Designing a minibinder against a four helix bundle protein

The target is a four helix bundle protein from Pseudomonadota, possibly one domain of a longer chain: MERVSRATQHNHRKLLAWQEAMNLVESVYQIAARFPKDELFGLTAQLRRSAVSVPSNIAEGAGRNSSKELVQFLGIASGSLAELDTQLEIASRLGYVEVDAGVFQQASRVGQLLVALRRSLKNRIS

The starting binder has 80 residues: SKEEKLKEIRKEAKNIVNKIVNHFLLAKQSLQLALDDAEEEDDEEGIENAENDKEDIEEYLKKIKGLLKELIEVLKKALQ

This is the structural model for those sequences.
Amino acid sequence: MERVSRATQHNHRKLLAWQEAMNLVESVYQIAARFPKDELFGLTAQLRRSAVSVPSNIAEGAGRNSSKELVQFLGIASGSLAELDTQLEIASRLGYVEVDAGVFQQASRVGQLLVALRRSLKNRIS
Amino acid sequence: SKEEKLKEIRKEAKNIVNKIVNHFLLAKQSLQLALDDAEEEDDEEGIENAENDKEDIEEYLKKIKGLLKELIEVLKKALQ
Repeated sequence: MERVSRATQHNHRKLLAWQEAMNLVESVYQIAARFPKDELFGLTAQLRRSAVSVPSNIAEGAGRNSSKELVQFLGIASGSLAELDTQLEIASRLGYVEVDAGVFQQASRVGQLLVALRRSLKNRIS
Repeated sequence: SKEEKLKEIRKEAKNIVNKIVNHFLLAKQSLQLALDDAEEEDDEEGIENAENDKEDIEEYLKKIKGLLKELIEVLKKALQ
């Protein structure tokens, strides 16, 4: 039986920032599903959109053949993460998410990976 | 209460474990970049970048070592 080789994957799948951002998306979807129904087209939808944008922009940057473009899209991903973090804090202040929920640690982890990756790549451009 | 003490210890330990995991992932990310830099061995910029990645890895590992010591001390509280 022949299986699809992992060697044909895009470069983004190897990036830990992308892998952790995908884990964050799953967690955000699970948490947002518990939000009040009134939020379905409000905060729930905004959270999910912001969460999906993080790995999407990482993948977009990795699909470019330029470290400069990768850094630019990692900057956009960092912006989406800040938006998501704000929305998670709003959810917490409204009582939808517990203050010590693991999703905050996951978001912080993705942020740390993005900052370190951007710093390393910026040094390579200069 | 004893239950409350153990709950606090568990929370503290989980926080430290999370920080350890974060530093392991940062180190792994730097290693992947260093492997990419090694593929550019004829490039002076590639060699310099690999040295910077090595320094980052060493820093992350040092933090992990400190966090492991901290975790051991927290777990000792559970034995008291």

The target site is mostly helical. Its Leu16, Leu113 and Leu117 offer a hydrophobic surface, accompanied by polar residues that include Glu20, Gln105, Arg109 and Arg124. The binder's first helix makes most of the starting contacts, and its second helix also reaches target Arg124. All structures and binding outcomes here are computed predictions, not laboratory measurements.

Each variant mutates the binder and is compared with the working design, the best one so far.

1. What does glutamate in place of Gly66 do, at a second-helix position with no steady target contact? Predicted binding is improved, and the mutation joins the working design. Glu66 makes no steady contact either, so the interface does not explain the gain. Glutamate favors helices more than glycine does and may steady the binder's fold.

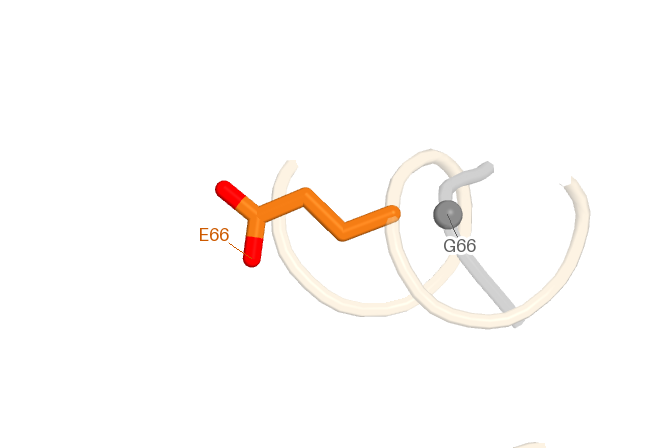
Glutamate (orange) in place of Gly66 (gray), with no target residue (blue in the close-ups) near enough to draw. These views use one predicted model apiece and draw its polar contacts as dashes; some don't hold up in repeat predictions, and the text doesn't count them.

2. Asn52, on the second helix, only grazes target Asn123; what happens with aspartate in its place? Predicted binding is essentially unchanged, and the working design keeps asparagine. Asp52 has no lasting contact with the target, which suggests that the original touch contributes little.

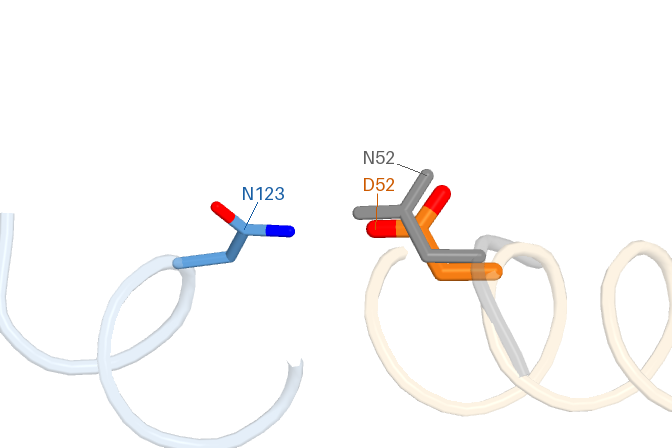
Aspartate in place of Asn52, with target Asn123.

3. Ala34 on the first helix has no steady target partner, while Asp56 on the second forms a salt bridge with target Arg119. How does the binder fare with isoleucine in place of Ala34 and tryptophan in place of Asp56? The modelled interaction gets stronger, and both mutations are carried forward. Ile34 still lacks a partner, Trp56 lies against Arg119, and binder Asp53 gains a hydrogen bond to target Ser120. An aromatic ring suits arginine's flat, charged end, a plausible source of the gain, though neither mutation is tested alone.

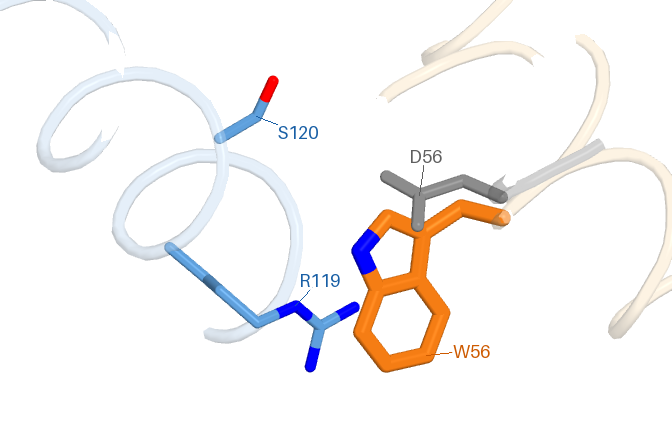
Tryptophan in place of Asp56, with target Arg119 and Ser120.

4. What about lysine in place of Asn49, a second-helix residue resting against target Arg124? Predicted binding is sharply reduced, so asparagine stays. Lys49 still lies against Arg124 and even forms a hydrogen bond to its backbone. Bringing a positive charge next to arginine may cost more than that bond returns, or the longer side chain may fit poorly.

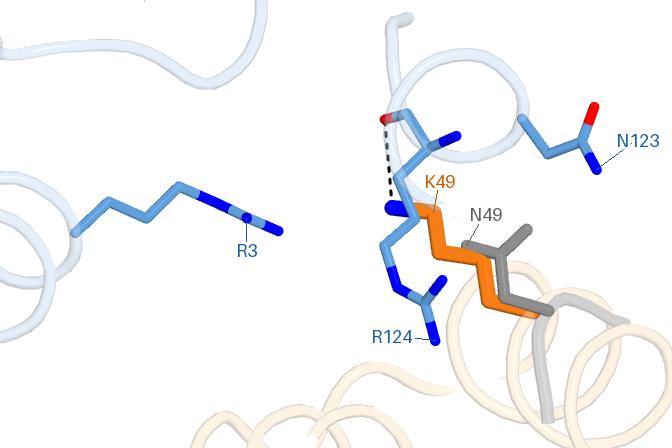
Lysine in place of Asn49, with target Arg3, Asn123 and Arg124.

5. On the first helix, Asn18 touches target Gln105 and Leu26 meets target Leu113. What follows from alanine in place of Asn18 together with valine in place of Leu26? The pair is predicted to destabilize the complex greatly and is dropped. The binder can no longer be placed reliably, so its new contacts are unknown. Both side chains are shorter and may fall short of their partners, but their effects cannot be separated.

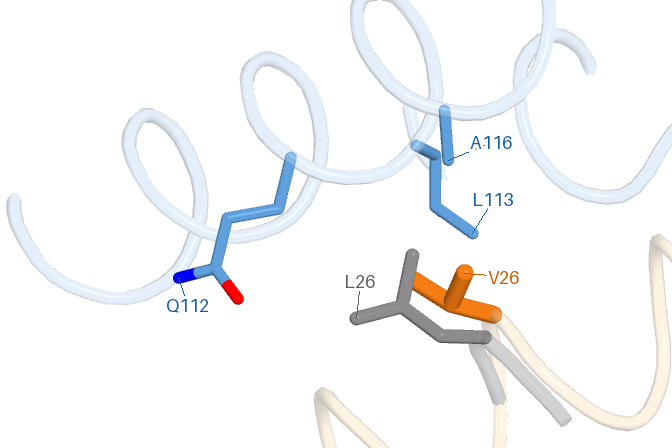
Valine in place of Leu26, with target Gln112, Leu113 and Ala116.

6. Leu25, on the first helix, nestles against target Glu20 and Arg109; how does asparagine do in its place? The modelled interaction gets much weaker, and leucine is retained. No dependable binding arrangement emerges. Although both target residues are charged, their side chains have hydrocarbon stretches, which leucine probably covers better than a polar amide can.

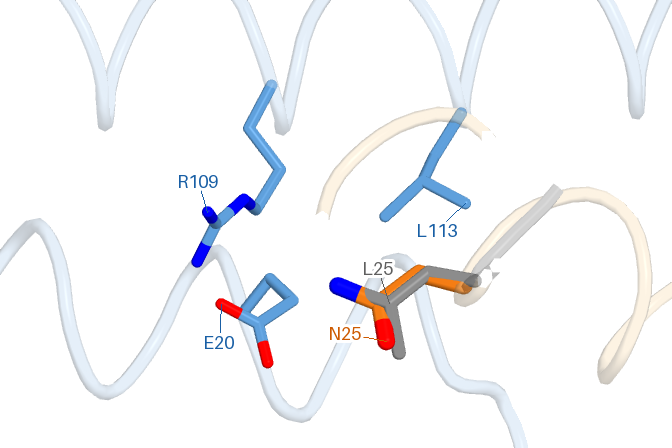
Asparagine in place of Leu25, overlaid on the working design's pose, with target Glu20, Arg109 and Leu113.

7. What is the effect of alanine in place of Val21, a first-helix residue that just brushes target Arg109? Predicted binding is greatly reduced, and the variant is set aside. The binder's position becomes uncertain, which the loss of so faint a contact does not explain. Valine may support neighboring interface residues or the binder's own packing.

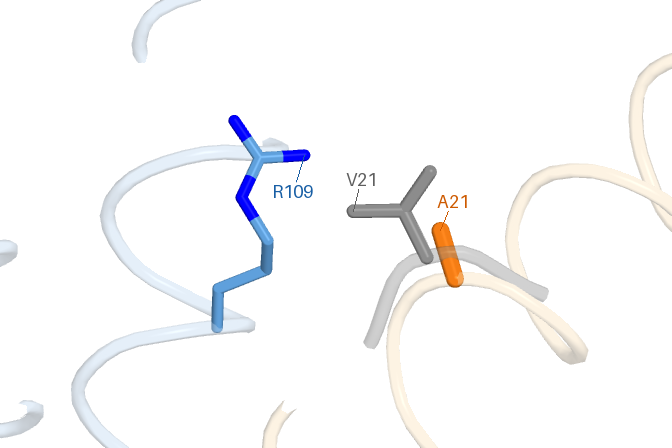
Alanine in place of Val21, with target Arg109.

8. Gln29, on the first helix, forms a hydrogen bond to the backbone of target Leu113 and lies against Leu113 and Leu117. What comes of phenylalanine in place of Gln29, plus tyrosine in place of Leu25 beside target Glu20 and Arg109? These mutations are predicted to destabilize the complex severely, and neither is kept. The model finds no convincing fit. Two rings may crowd the interface, and phenylalanine's side chain cannot supply the hydrogen bond.

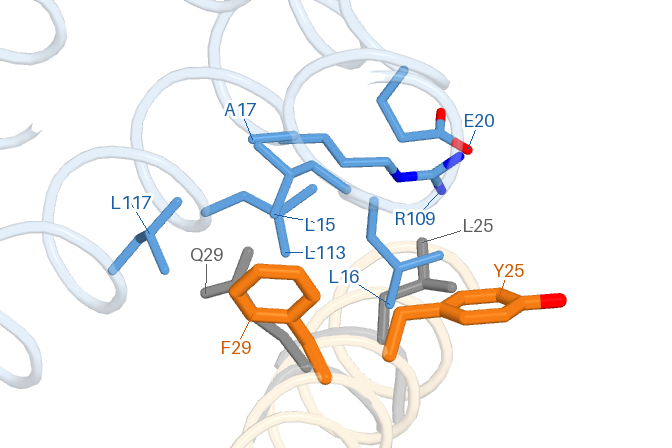
Phenylalanine in place of Gln29 and tyrosine in place of Leu25, overlaid on the working design's pose, with target residues including Glu20, Arg109, Leu113 and Leu117.

9. How does tryptophan in place of Tyr60 behave, where the second helix makes a hydrogen bond to target Arg119? The modelled interaction gets far weaker, so tyrosine remains. The variant's placement is too doubtful to assign contacts. Tyrosine's hydroxyl can accept a hydrogen bond from arginine, whereas tryptophan is bulkier and lacks an equivalent acceptor; either difference could matter.

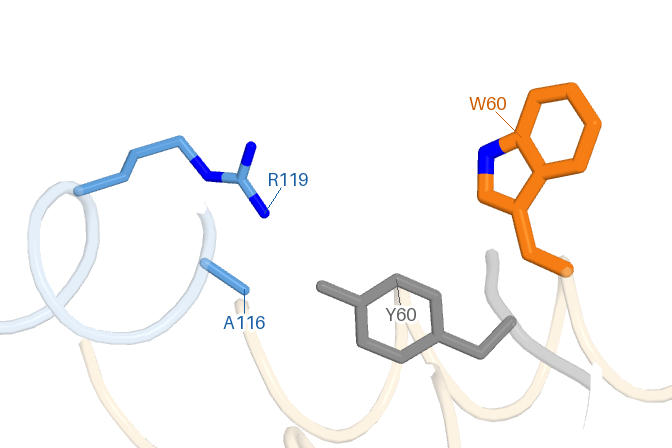
Tryptophan in place of Tyr60, overlaid on the working design's pose, with target Ala116 and Arg119.

10. Gln29 bonds to the backbone of target Leu113, and both it and its first-helix neighbor Leu33 touch target Leu117. What happens with leucine in place of Gln29 and lysine in place of Leu33? Predicted binding is reduced by a wide margin, and the working design stands. No clear docking position is found. The pair removes a hydrogen-bonding amide and puts a charge by a hydrophobic patch, and either could be responsible.

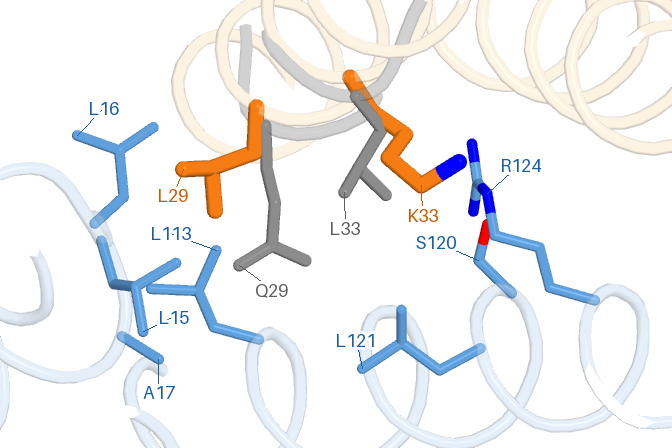
Leucine in place of Gln29 and lysine in place of Leu33, overlaid on the working design's pose, with target residues including Leu16, Leu113, Ser120 and Leu121.

11. What does phenylalanine in place of Leu25 do on its own, at the contact with target Glu20 and Arg109? It is predicted to destabilize the complex substantially and is discarded. The binder shifts, Phe25 settles against target Leu16, and binder Asn22 loses its hydrogen bond to Arg109. Together with the asparagine and tyrosine variants, this suggests that the position needs leucine's shape as well as its hydrophobicity.

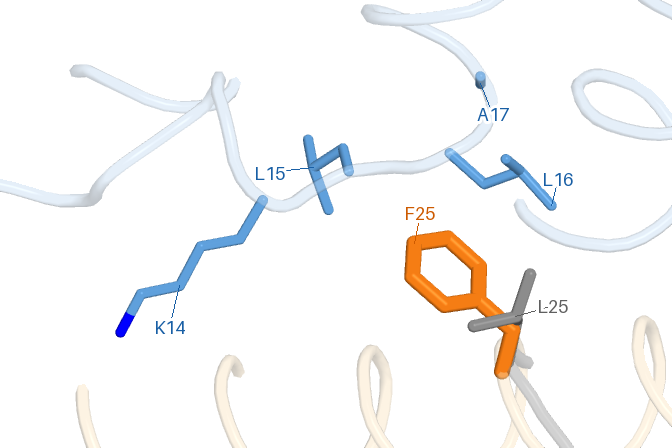
Phenylalanine in place of Leu25, with the earlier binder overlaid on the new pose beside target Lys14, Leu15, Leu16 and Ala17.

12. And proline in place of Leu26, where the first helix meets target Leu113? The modelled interaction gets much weaker, and leucine stays. Where the binder sits is left unresolved. Proline lacks the backbone hydrogen needed for helical bonding, so it probably distorts the helix while also giving up a leucine-to-leucine contact.

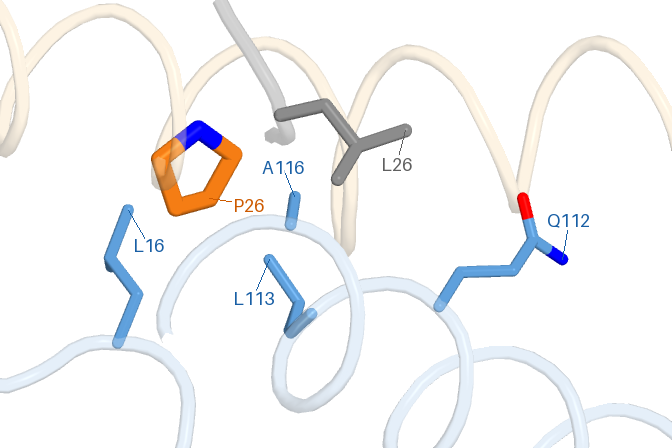
Proline in place of Leu26, overlaid on the working design's pose, with target Leu16, Gln112, Leu113 and Ala116.

13. Asp53, on the second helix, has a hydrogen bond to target Ser120 and a salt bridge to target Arg124; what does serine do in its place? Predicted binding is heavily reduced, so aspartate is kept. Ser53 makes neither interaction and scarcely reaches Arg124. The position seems to depend on aspartate's charge and reach.

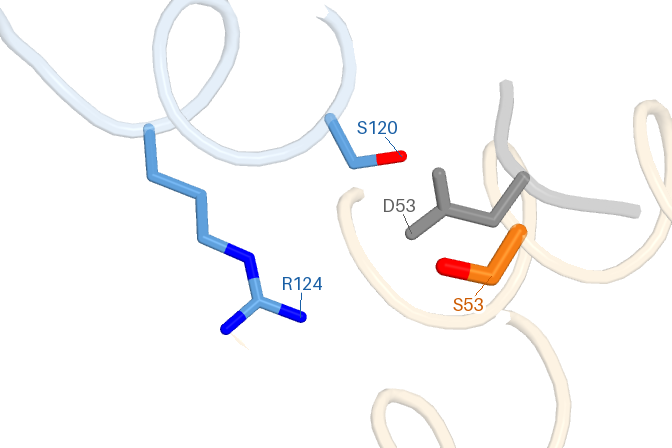
Serine in place of Asp53, with target Ser120 and Arg124.

14. What results from tyrosine in place of Asn18, which touches target Gln105, combined with phenylalanine in place of Tyr60, which bonds to target Arg119? The combination is predicted to destabilize the complex greatly and is not adopted. The bound geometry is unreliable. Phenylalanine lacks the hydroxyl for the Arg119 bond, and a ring at position 18 may be too large, but neither effect is isolated.

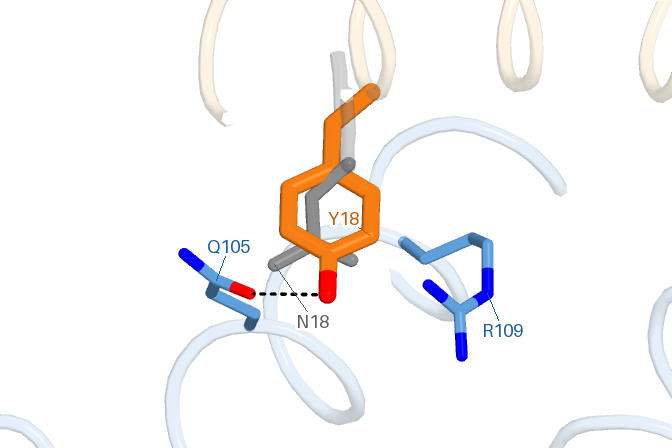
Tyrosine in place of Asn18, with target Gln105 and Arg109.

15. How does the binder fare with phenylalanine in place of Asn52, the second-helix residue that grazes target Asn123? Predicted binding is improved, and this variant becomes the working design. Phe52 rests against both Arg119 and Asn123 of the target. Since aspartate here makes little difference, the likely advantage is a broad ring covering surface that small polar side chains miss.

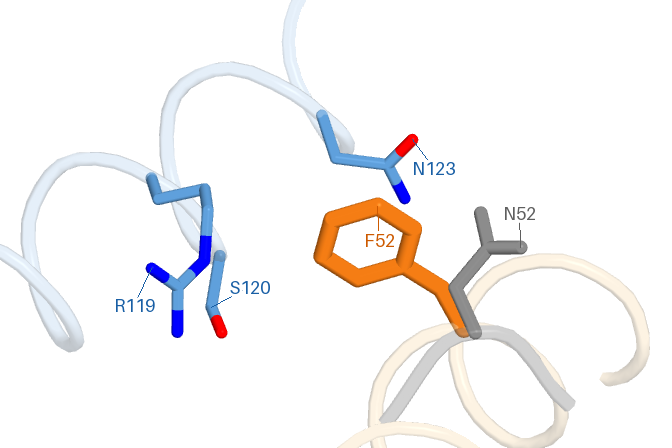
Phenylalanine in place of Asn52, with target Arg119, Ser120 and Asn123.

16. Lys11 on the first helix skims target Asp100, and Asn49 lies against target Arg124. What about tyrosine in place of Lys11 with glutamine in place of Asn49? The modelled interaction gets far weaker, and both mutations are dropped. Tyr11 still only skims Asp100, while Gln49 forms hydrogen bonds to target Ser120 and Asn123 and lies against Asn123 and Arg124. These contacts do not explain the loss. As with lysine at position 49, added hydrogen bonds need not improve a prediction.

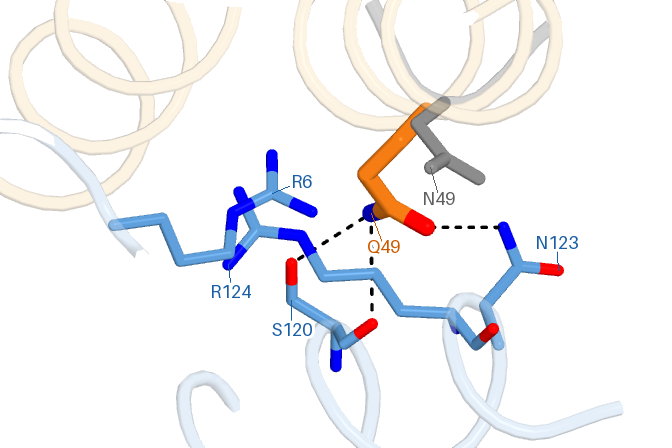
Glutamine in place of Asn49, with target Arg6, Ser120, Asn123 and Arg124.

17. Binder Asn18 now touches target Gln105 and bonds to Arg109, while binder Leu26 meets target Gln112 and Leu113. What happens with leucine in place of Asn18 and tryptophan in place of Leu26? Predicted binding is sharply reduced, leaving the working design as it is. The model cannot settle on a placement. A lost hydrogen bond at position 18 or crowding at position 26 could account for this.

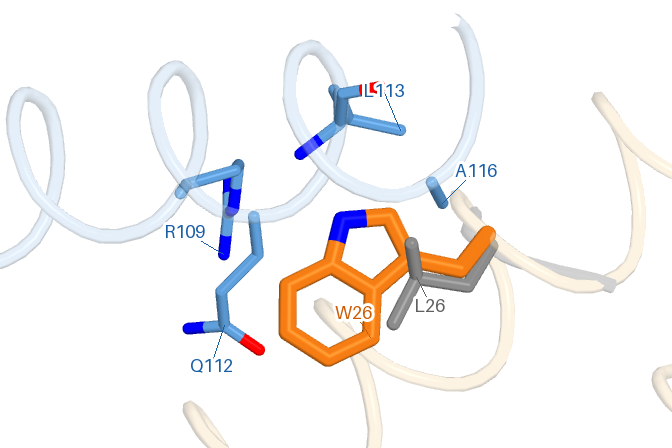
Tryptophan in place of Leu26, overlaid on the working design's pose, with target Arg109, Gln112, Leu113 and Ala116.

18. What does phenylalanine in place of Gln29 do alone, where glutamine touches target Leu113 and Leu117 and bonds to the Leu113 backbone? It is predicted to destabilize the complex severely, and glutamine stays. No trustworthy arrangement appears. This mutation is enough to cause a large loss without a change at position 25, which suggests that glutamine's slim shape and hydrogen bond matter even among leucines.

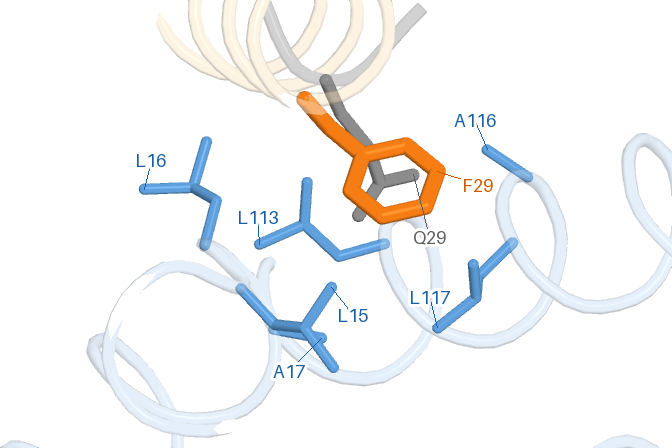
Phenylalanine in place of Gln29, with target residues including Leu16, Leu113, Ala116 and Leu117.

The best design overall is variant 15, which carries Ile34, Phe52, Trp56 and Glu66. Its predicted binding is greatly improved over the start, and its interface is modelled with confidence.

Its sequence is: SKEEKLKEIRKEAKNIVNKIVNHFLLAKQSLQLILDDAEEEDDEEGIENAEFDKEWIEEYLKKIKELLKELIEVLKKALQ

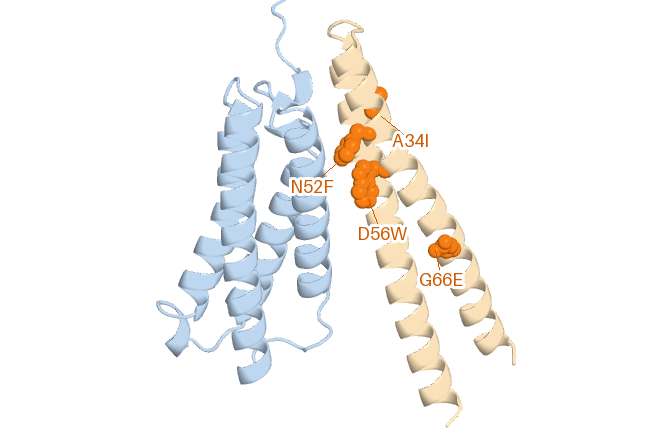
The final complex, with the target pale blue, the binder pale orange and side chains that differ from the start as orange spheres.

What does this target want from a binder? On the first helix, the predictions favor medium-sized hydrophobic side chains: Leu25 against target Glu20 and Arg109, Leu26 against target Gln112 and Leu113, and Leu33 against target Leu117. Amides supply hydrogen bonds, from Asn18 and Asn22 to target Arg109 and from Gln29 to the target backbone. Val21 is favored despite its faint contact. The case for Asn18 and Leu33 rests on paired mutations, and that for Asn22 on modelled contacts alone.

On the second helix, the predictions favor aromatic residues around target Arg119, with Phe52 and Trp56 providing packing and Tyr60 a hydrogen bond. Near target Arg124 they favor an acidic Asp53 and a small, neutral Asn49. Away from the interface, glutamate is preferred to glycine at position 66, while Ile34 is supported only jointly with Trp56.

The predictions argue against aromatic rings at binder positions 25 and 29, a polar amide at 25, proline at 26, lysine at 49, and trimming Val21 or Asp53.